Target, the Holliday junction resolvase RuvX from Candidatus Verstraetearchaeota: MRALCVSNPLKVLRNEFFDFVVIGLDPGRRTGIAILADGELIEAYTVSEDELEREIAKILEDYPTHLIVFRIGKGTVPEKAILQIKRDERAKVEFVHEARMELPTKYRIKGLPKDARSALIIALSGAVGRPS

Starting nanobody: QVQLQESGGGLVQAGGSLRLSCAASERTDSIYDMGWFRQAPGREREFLAQINWYSGRTYYAESVKDRTTISRDNAKNTVYLEMNNLNADDTGIYFCAASEVLRIGREESFKYWGQGTQVTVSS

The predicted pose of the binder on its target:
């Protein structure tokens, strides 16, 4: 993705600081991304693998929070992207299995790309949906 | 099928305020966010504000966040933009837009667009 007018406004939530943010990543030919802030689905989309590192950098900048957790499903994420996440003191990386679940009503999004929907399920799966 | 109609544009004095409205012809389950953009003469269209229809969560461009408010009235299928302390740089065409996807501030994510309403700020 060319950062066309990269000045494309970053999200600024009026007077909002999140207690925690969870990012679901569904790796693949296109990587699905789902962003939950304090349990609310904020964004759900896909990016090409070439764009992933830049997109992660944007996410780390755009979400004011003390804790951001990246839950990564099956597949390969470039090492540079993982290292980028780990450099941020707020950030944790968890590798999870996509849970078999029906999405709660508040997360049902018509027309959501399949990989983004999988990323949302990954974000909701927690620590493998099983014992820690 | 979804049509957006802006209103409230016109001539405003510098230091004044604007209040724009955008009525949607219908509301479908597929529309999740609505937003406002503007295009000044000779410039690219820029994002101003966006609101999630279901949660009411709002997002603003950094350059205008201190003087801008987006709001909604679900019963009227209408979103509003209020902007205070206007100056000549605020002159331009203001567009309402609606999105079927969850992305913030990305012009290419908005599928439906109004025709725009002219706002002119005089000194």
């Amino acid at each position: 993705m060319r950062a066309l007018c990269v000045s494309n406004p970053l999200k600024v939530l009026r007077n909002e600081f999140f207690d925690f943010v969870v990012i679901g990543l569904d790796p693949g030919r296109r990587t699905g991304i789902a962003i939950l802030a304090d349990g609310e689905l904020i964004e759900a989309y896909t990016v090409s693998e070439d764009e992933l590192e830049r997109e992660i950098a944007k996410i780390l900048e755009d979400y004011p929070t003390h804790l951001i957790v990246f839950r990564i499903g099956k597949g390969t994420v470039p090492e540079k992207a993982i290292l980028q996440i780990k450099r941020d003191e707020r950030a944790k990386v968890e590798f999870v299995h996509e849970a078999r679940m029906e999405l709660p009503t508040k997360y049902r999004i018509k027309g959501l790309p399949k990989d983004a929907r999988s990323a949302l399920i990954i974000a909701l799966s927690g620590a493998v949906g099983r014992p820690s | 099928q979804v049509q957006l109609q802006e209103s409230g544009g016109g001539l405003v004095q510098a230091g004044g305020s604007l209040r724009l409205s955008c009525a949607a012809s219908e509301r479908t389950d597929s529309i999740y966010d609505m937003g406002w953009f503007r295009q000044a003469p000779g410039r690219e269209r820029e994002f101003l504000a966006q609101i999630n229809w279901y949660s009411g969560r709002t997002y603003y461009a950094e350059s205008v966040k201190d003087r801008t408010t987006i709001s909604r009235d679900n019963a009227k299928n209408t979103v509003y933009l209020e902007m205070n302390n206007l100056n000549a740089d605020d002159t331009g065409i203001y567009f309402c837009a609606a999105s079927e996807v969850l992305r913030i501030g990305r012009e290419e994510s908005f599928k439906y667009w109004g025709q725009g309403t002219q706002v002119t700020v005089s000194s």

The site spanned the target's Pro9 to Glu16 stretch, a strand around Glu40 to Tyr45, helical Glu55 and Lys58, and a loop from Ile109 to Pro113. Numbering is sequential along each chain, rather than by an antibody scheme. All structures and outcomes here were computed, not measured. Each variant was made from, and compared with, the best design so far, called the template.

Binding was examined for Tyr32Leu + Ser55Pro + Arg106Asn, and the prediction was a large loss. The nanobody's Tyr32 had rested on target Ile109, Ser55 had grazed target Glu40, and Arg106 had formed a salt bridge with target Glu55. Neutral asparagine cannot keep that bridge, but the variant had no reliable pose to reveal which change mattered.

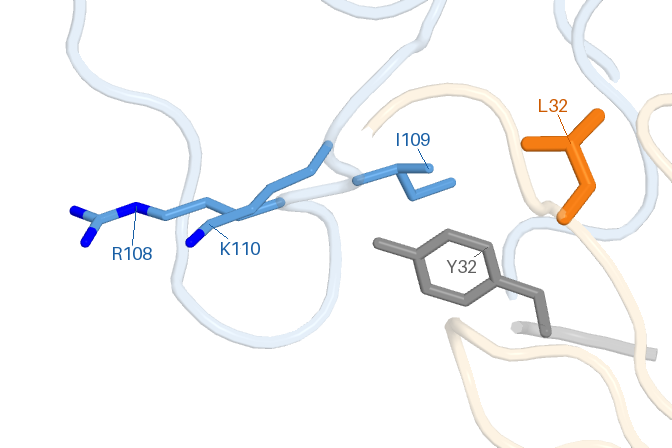
Tyr32Leu near target Ile109 and Lys110, with the old side chain gray, the new one orange and target residues blue. Here and below, any dashes link polar atoms that lie close in one sampled model; the text counts only contacts that most of the models share.

Under Ser55Pro + Thr58Val + Arg106Asn, predicted interaction was strongly disfavoured, again without a dependable pose. The nanobody's Thr58 had only brushed target Val12 and Leu13. Both variants so far had stiffened CDR2 with proline and removed the charge at 106, so these effects could not be separated.

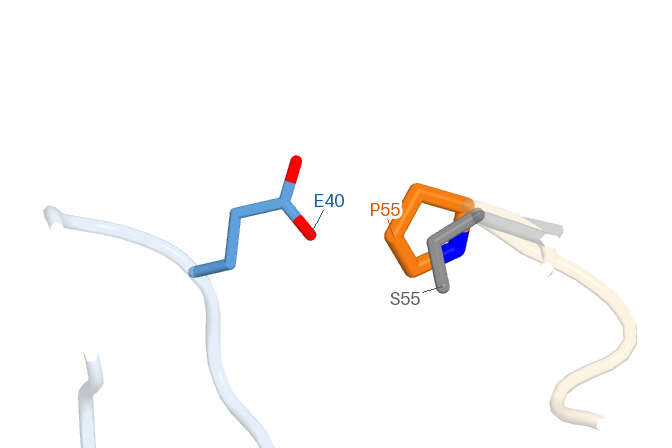
Ser55Pro beside target Glu40, with the variant laid onto the template's pose.

The nanobody was changed by Tyr59Thr + Glu100Lys + Ile104Ser, and severe impairment was predicted. Tyr59 had lain against target Leu13 and Ile42, and Ile104 against target Lys11 and Glu43. No convincing pose emerged, perhaps because small polar replacements cover less surface. The third change reversed a charge at the fringe of target Lys110.

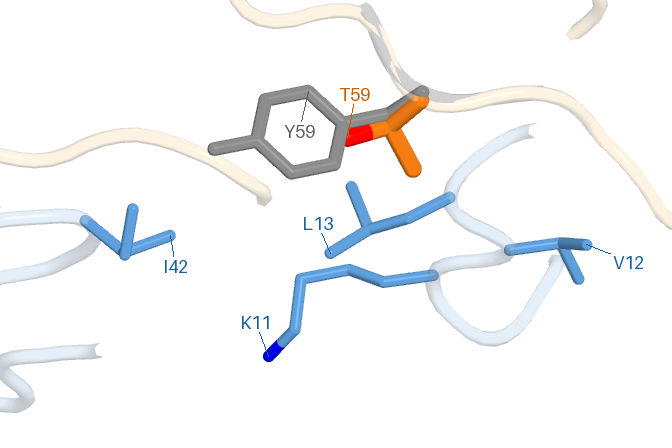
Tyr59Thr near target Leu13 and Ile42, overlaid on the template's pose.

Ser30Trp + Tyr32Phe + Arg57Val likely made a far looser binder, whose placement was uncertain. The nanobody's Arg57 had bridged target Glu16 and Glu40 while leaning on Ile42, and valine has neither the charge nor the reach for this. Bulky tryptophan near target Lys110, or the hydroxyl lost at 32, may also have contributed.

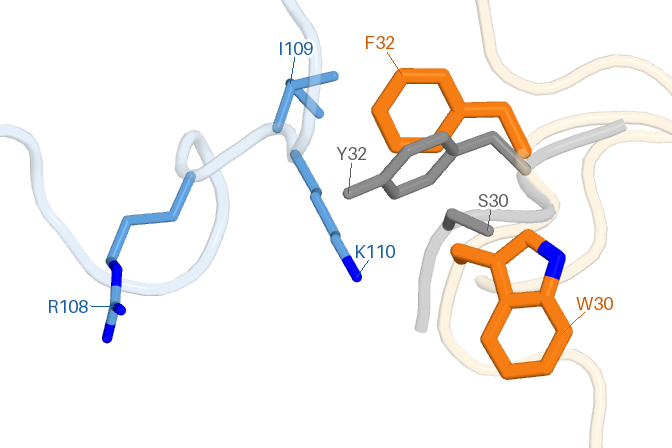
Tyr32Phe and Ser30Trp near target Ile109 and Lys110, overlaid on the template's pose.

For Thr58Met + Ile104Gln + Arg106Asp, the computed result was a large loss, with no trustworthy pose. Glutamine made the nanobody's contact with target Lys11 and Glu43 more polar. Aspartate put a negative charge where arginine had paired with target Glu55, plausibly turning attraction into repulsion.

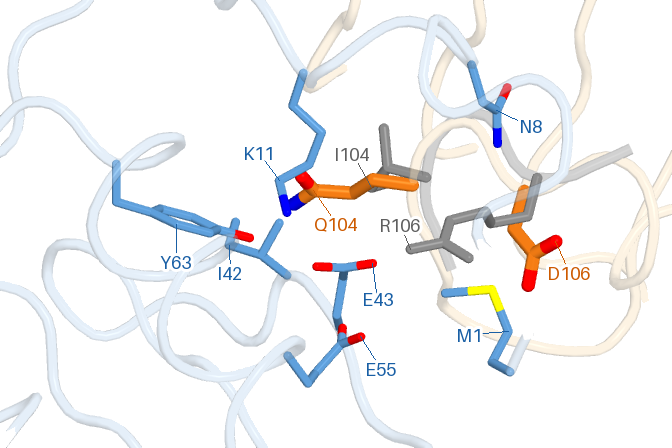
Ile104Gln and Arg106Asp near target Lys11, Glu43 and Glu55, overlaid on the template's pose.

Under Leu102Lys + Arg103Leu + Ile104Trp, modelled binding was heavily disfavoured, and the pose was unresolved. The nanobody's Leu102 had nestled against target Leu41, Glu43 and Ile109, its backbone hydrogen-bonded to that of Ala44. Arg103 had bridged target Glu43 and Glu55. The variant put charge in a largely greasy spot, removed it from an acidic one and added bulk at 104, any of which could have hurt.

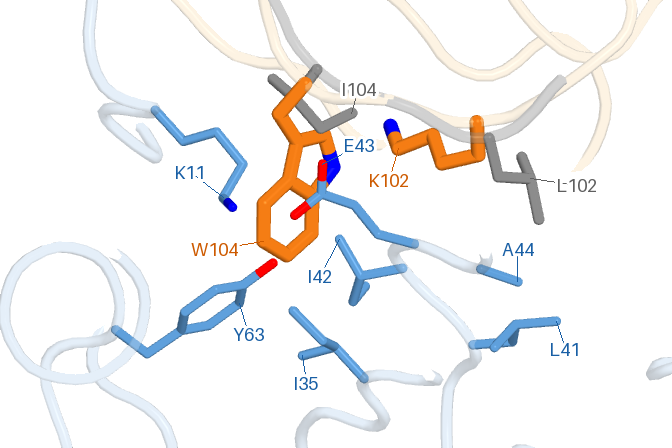
Leu102Lys and Ile104Trp along target Leu41 to Ala44, overlaid on the template's pose.

The changes Tyr54Arg + Leu102Ala + Arg103His brought severe predicted impairment and no reliable pose. The nanobody's Tyr54 had lacked a steady contact, so suspicion fell on CDR3. Alanine offers little of leucine's surface, and short, mostly neutral histidine is a poor substitute for arginine between two target glutamates.

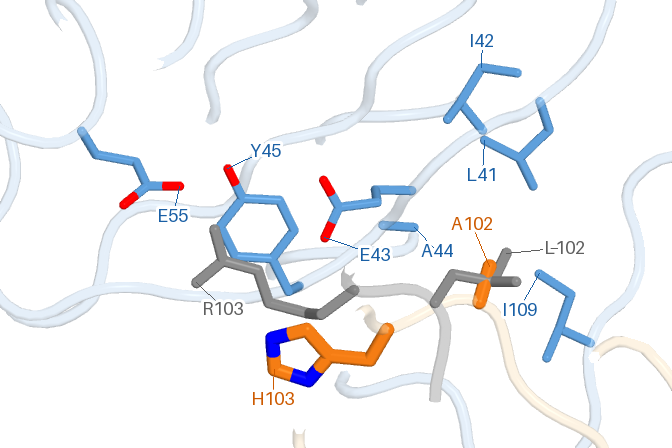
Leu102Ala and Arg103His near target Leu41, Glu43, Tyr45 and Glu55.

Ser30Asp + Tyr59Phe + Arg106Lys likely made a tighter binder. In a shifted pose, the nanobody's Asp30 formed a salt bridge with target Lys110, which serine had hardly reached. Phe59 kept target Ile42 but lost Leu13, and Arg57 gained packing against target Glu40. Lys106 lost the bridge to target Glu55 and stayed near the like-charged Lys58, so that bridge appeared dispensable. No change could be credited alone, and all three entered the template.

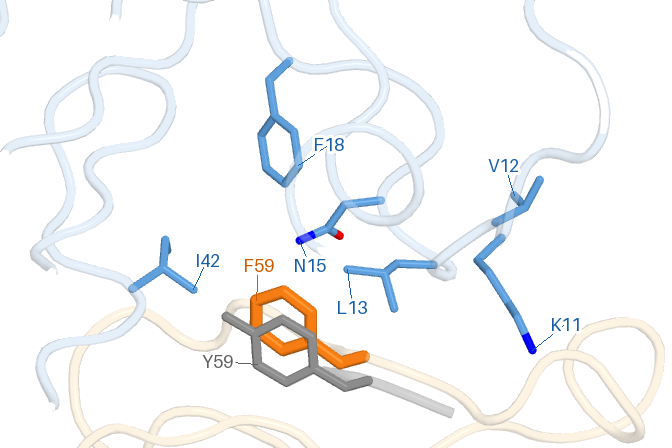
Tyr59Phe near target Leu13 and Ile42.

Binding was examined for Tyr32Leu + Asp33Ala + Ser55Pro, and the prediction was a large gain. The nanobody's Tyr32 had touched target Ile109 and hydrogen-bonded to the Lys110 backbone, whereas leucine lay against both Ile109 and Leu112, a good hydrophobic match. Pro55 traded serine's hydrogen bond to target Glu40 for packing. Position 33 had no steady contact before or after.

The pose shifted again. The nanobody's Asn52 gained a hydrogen bond to the target's Ile42 backbone, Glu62 met target Pro9, and Val101 met target Tyr45. The Asp30 bridge was lost, as were Arg103's bridge to target Glu43 and Leu102's contact with target Ile109. Leu32 and Pro55 had earlier fared badly alongside Arg106Asn, so their value seemingly depended on the surrounding sequence. This variant became the template.

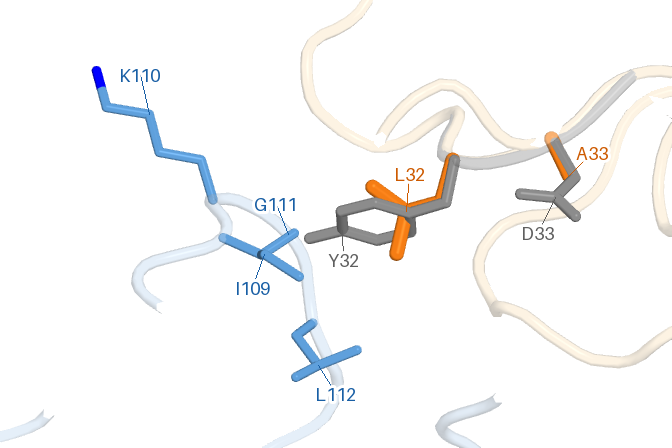
Tyr32Leu and Asp33Ala near target Ile109 and Leu112, with the old binder laid onto the new pose.

Under Arg57Ile + Arg103Leu + Ile104Val, predicted interaction was strongly disfavoured, with no settled pose. Removing both nanobody arginines ruled out their salt bridges to target Glu16, Glu40 and Glu55, a likelier cause than trimming the side chain beside target Glu43.

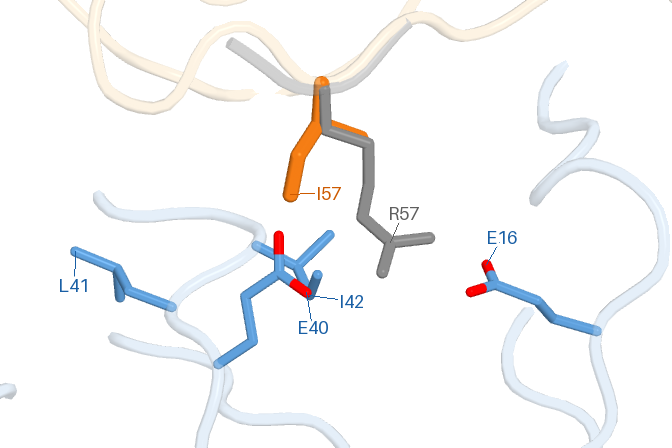
Arg57Ile near target Glu16, Glu40 and Ile42, overlaid on the template's pose.

The nanobody was changed by Glu100His + Val101Leu + Arg103Ile, and severe impairment was expected, with placement again uncertain. Glu100 had been peripheral, while Val101 had fitted against target Tyr45 and Pro113, where leucine might crowd. Isoleucine at 103 could conceivably still touch target Tyr45, but could not bridge to Glu55.

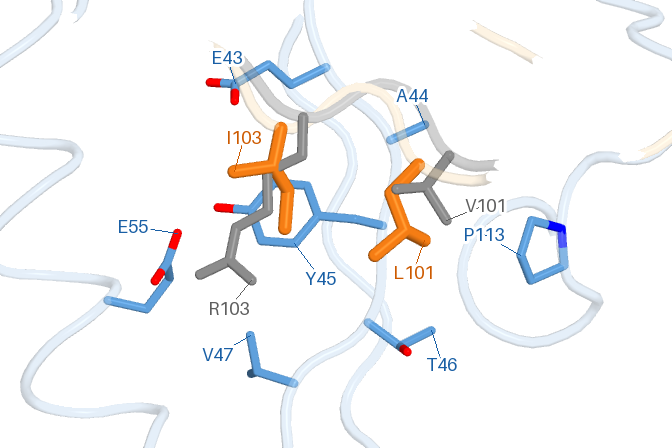
Arg103Ile and Val101Leu near target Tyr45, Glu55 and Pro113, overlaid on the template's pose.

Leu32Phe + Thr58Arg + Arg103Gln likely made a much looser binder, lacking a credible pose. The nanobody's Thr58 had made no steady contact. A rigid ring at 32 may have fitted target Ile109 and Leu112 less well, and glutamine, although polar, lacked the charge that had paired with target Glu55.

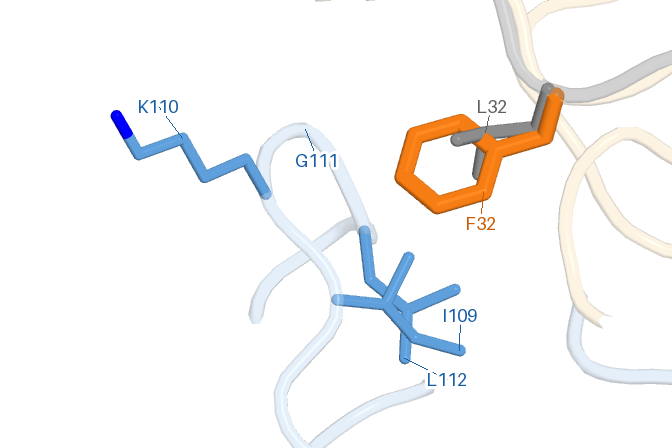
Leu32Phe near target Ile109 and Leu112, overlaid on the template's pose.

For Pro55Thr + Phe59Pro + Glu100Met, the computed result was a loss. The nanobody's Thr55 still met target Glu40, and Met100 remained marginal. Pro59, however, gave up the ring's contacts with target Leu13 and Ile42 and merely skimmed Arg14. Asn52 also lost its hydrogen bond, suggesting a weaker CDR2 grip around target Ile42.

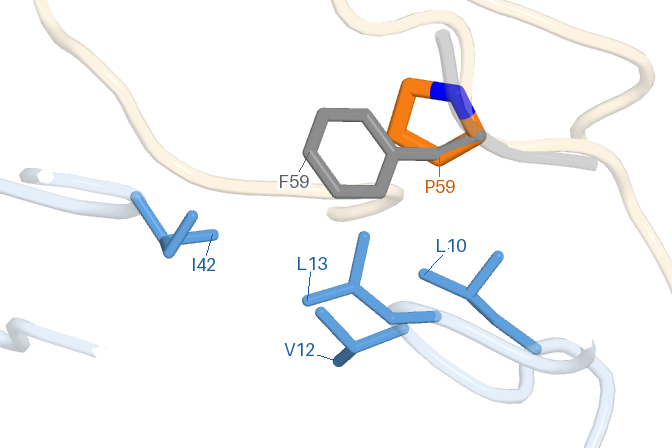
Phe59Pro near target Leu13 and Ile42.

Under Leu32Tyr + Tyr54Arg + Val101Thr, modelled binding was heavily disfavoured. The nanobody's Tyr32 kept target Ile109 and hydrogen-bonded to the backbone of Arg108 and Lys110, but lost Leu112. Arg54 gave up tyrosine's contact with target Ile109, and Thr101 left target Tyr45 and Pro113. Other contacts rearranged, with Arg103 regaining its bridge to target Glu43, but the polar gains apparently did not repay the lost hydrophobic packing.

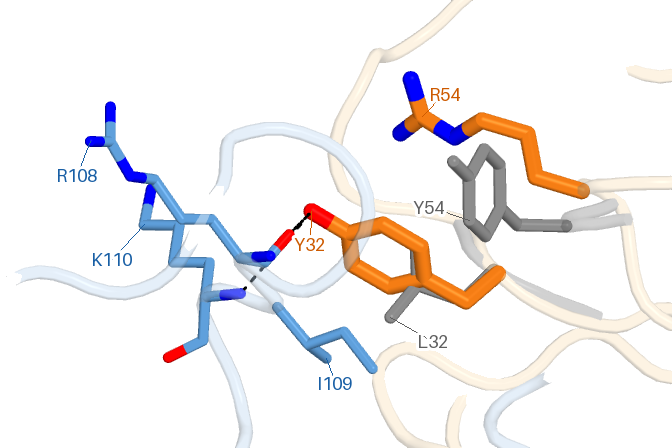
Leu32Tyr and Tyr54Arg near target Arg108, Ile109 and Lys110, with the old binder laid onto the new pose.

The changes Leu32Asn + Pro55Phe + Arg57Pro brought severe predicted impairment. The nanobody's Asn32 kept target Ile109 but traded Leu112 for a hydrogen bond to the Lys110 backbone. Phe55 found no steady partner, and Pro57 forfeited both salt bridges, plausibly a major cost. The pose shifted, and framework Phe47 and Glu62 lost target Leu10 and Pro9.

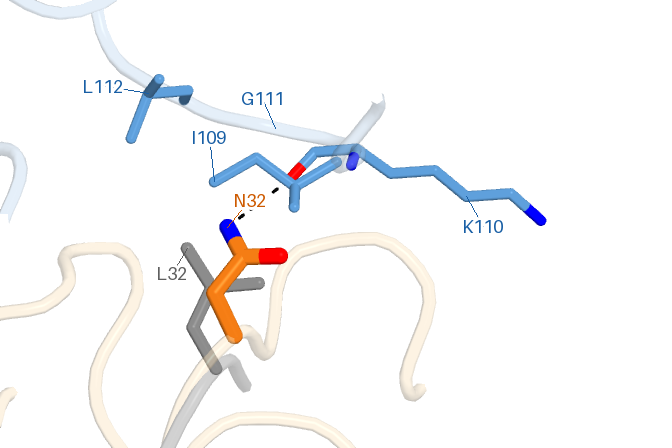
Leu32Asn near target Ile109, Lys110 and Leu112.

The best design carried Ser30Asp + Tyr32Leu + Asp33Ala + Ser55Pro + Tyr59Phe + Arg106Lys. It was predicted to bind far better than the start, with a confidently modelled interface.

Final nanobody: QVQLQESGGGLVQAGGSLRLSCAASERTDDILAMGWFRQAPGREREFLAQINWYPGRTFYAESVKDRTTISRDNAKNTVYLEMNNLNADDTGIYFCAASEVLRIGKEESFKYWGQGTQVTVSS

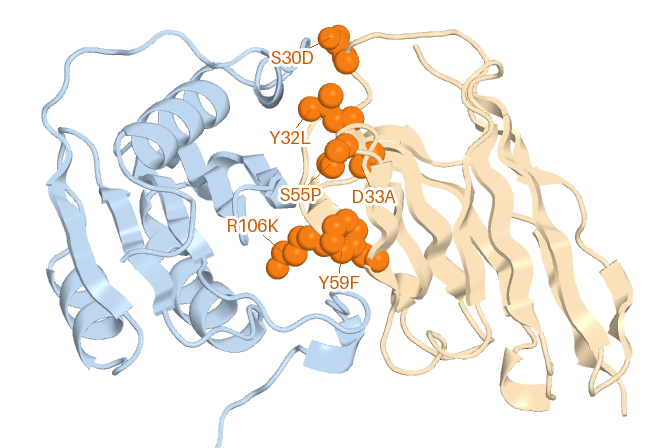
The whole final complex, with the target pale blue, the binder pale orange and side chains that differ from the start as orange spheres.

Because changes always came in groups, the preferences at single positions remain inferences. The predictions favour nanobody arginines at 57, facing target Glu16 and Glu40, and at 103, facing target Glu55 and Tyr45. They favour Leu102 and Ile104 along the target strand, with backbone hydrogen bonds to Ala44 and Glu43. Around this core, they favour nonpolar surfaces: leucine at 32 for target Ile109 and Leu112, tyrosine at 54 for Ile109, an aromatic ring at 59 for Leu13 and Ile42, and valine at 101 for Tyr45 and Pro113. Proline at 55 suited the final context, and a positive side chain at 106 seems safest. They argue against removing either arginine, placing proline at 57 or 59, or trading hydrophobic packing for extra hydrogen bonds.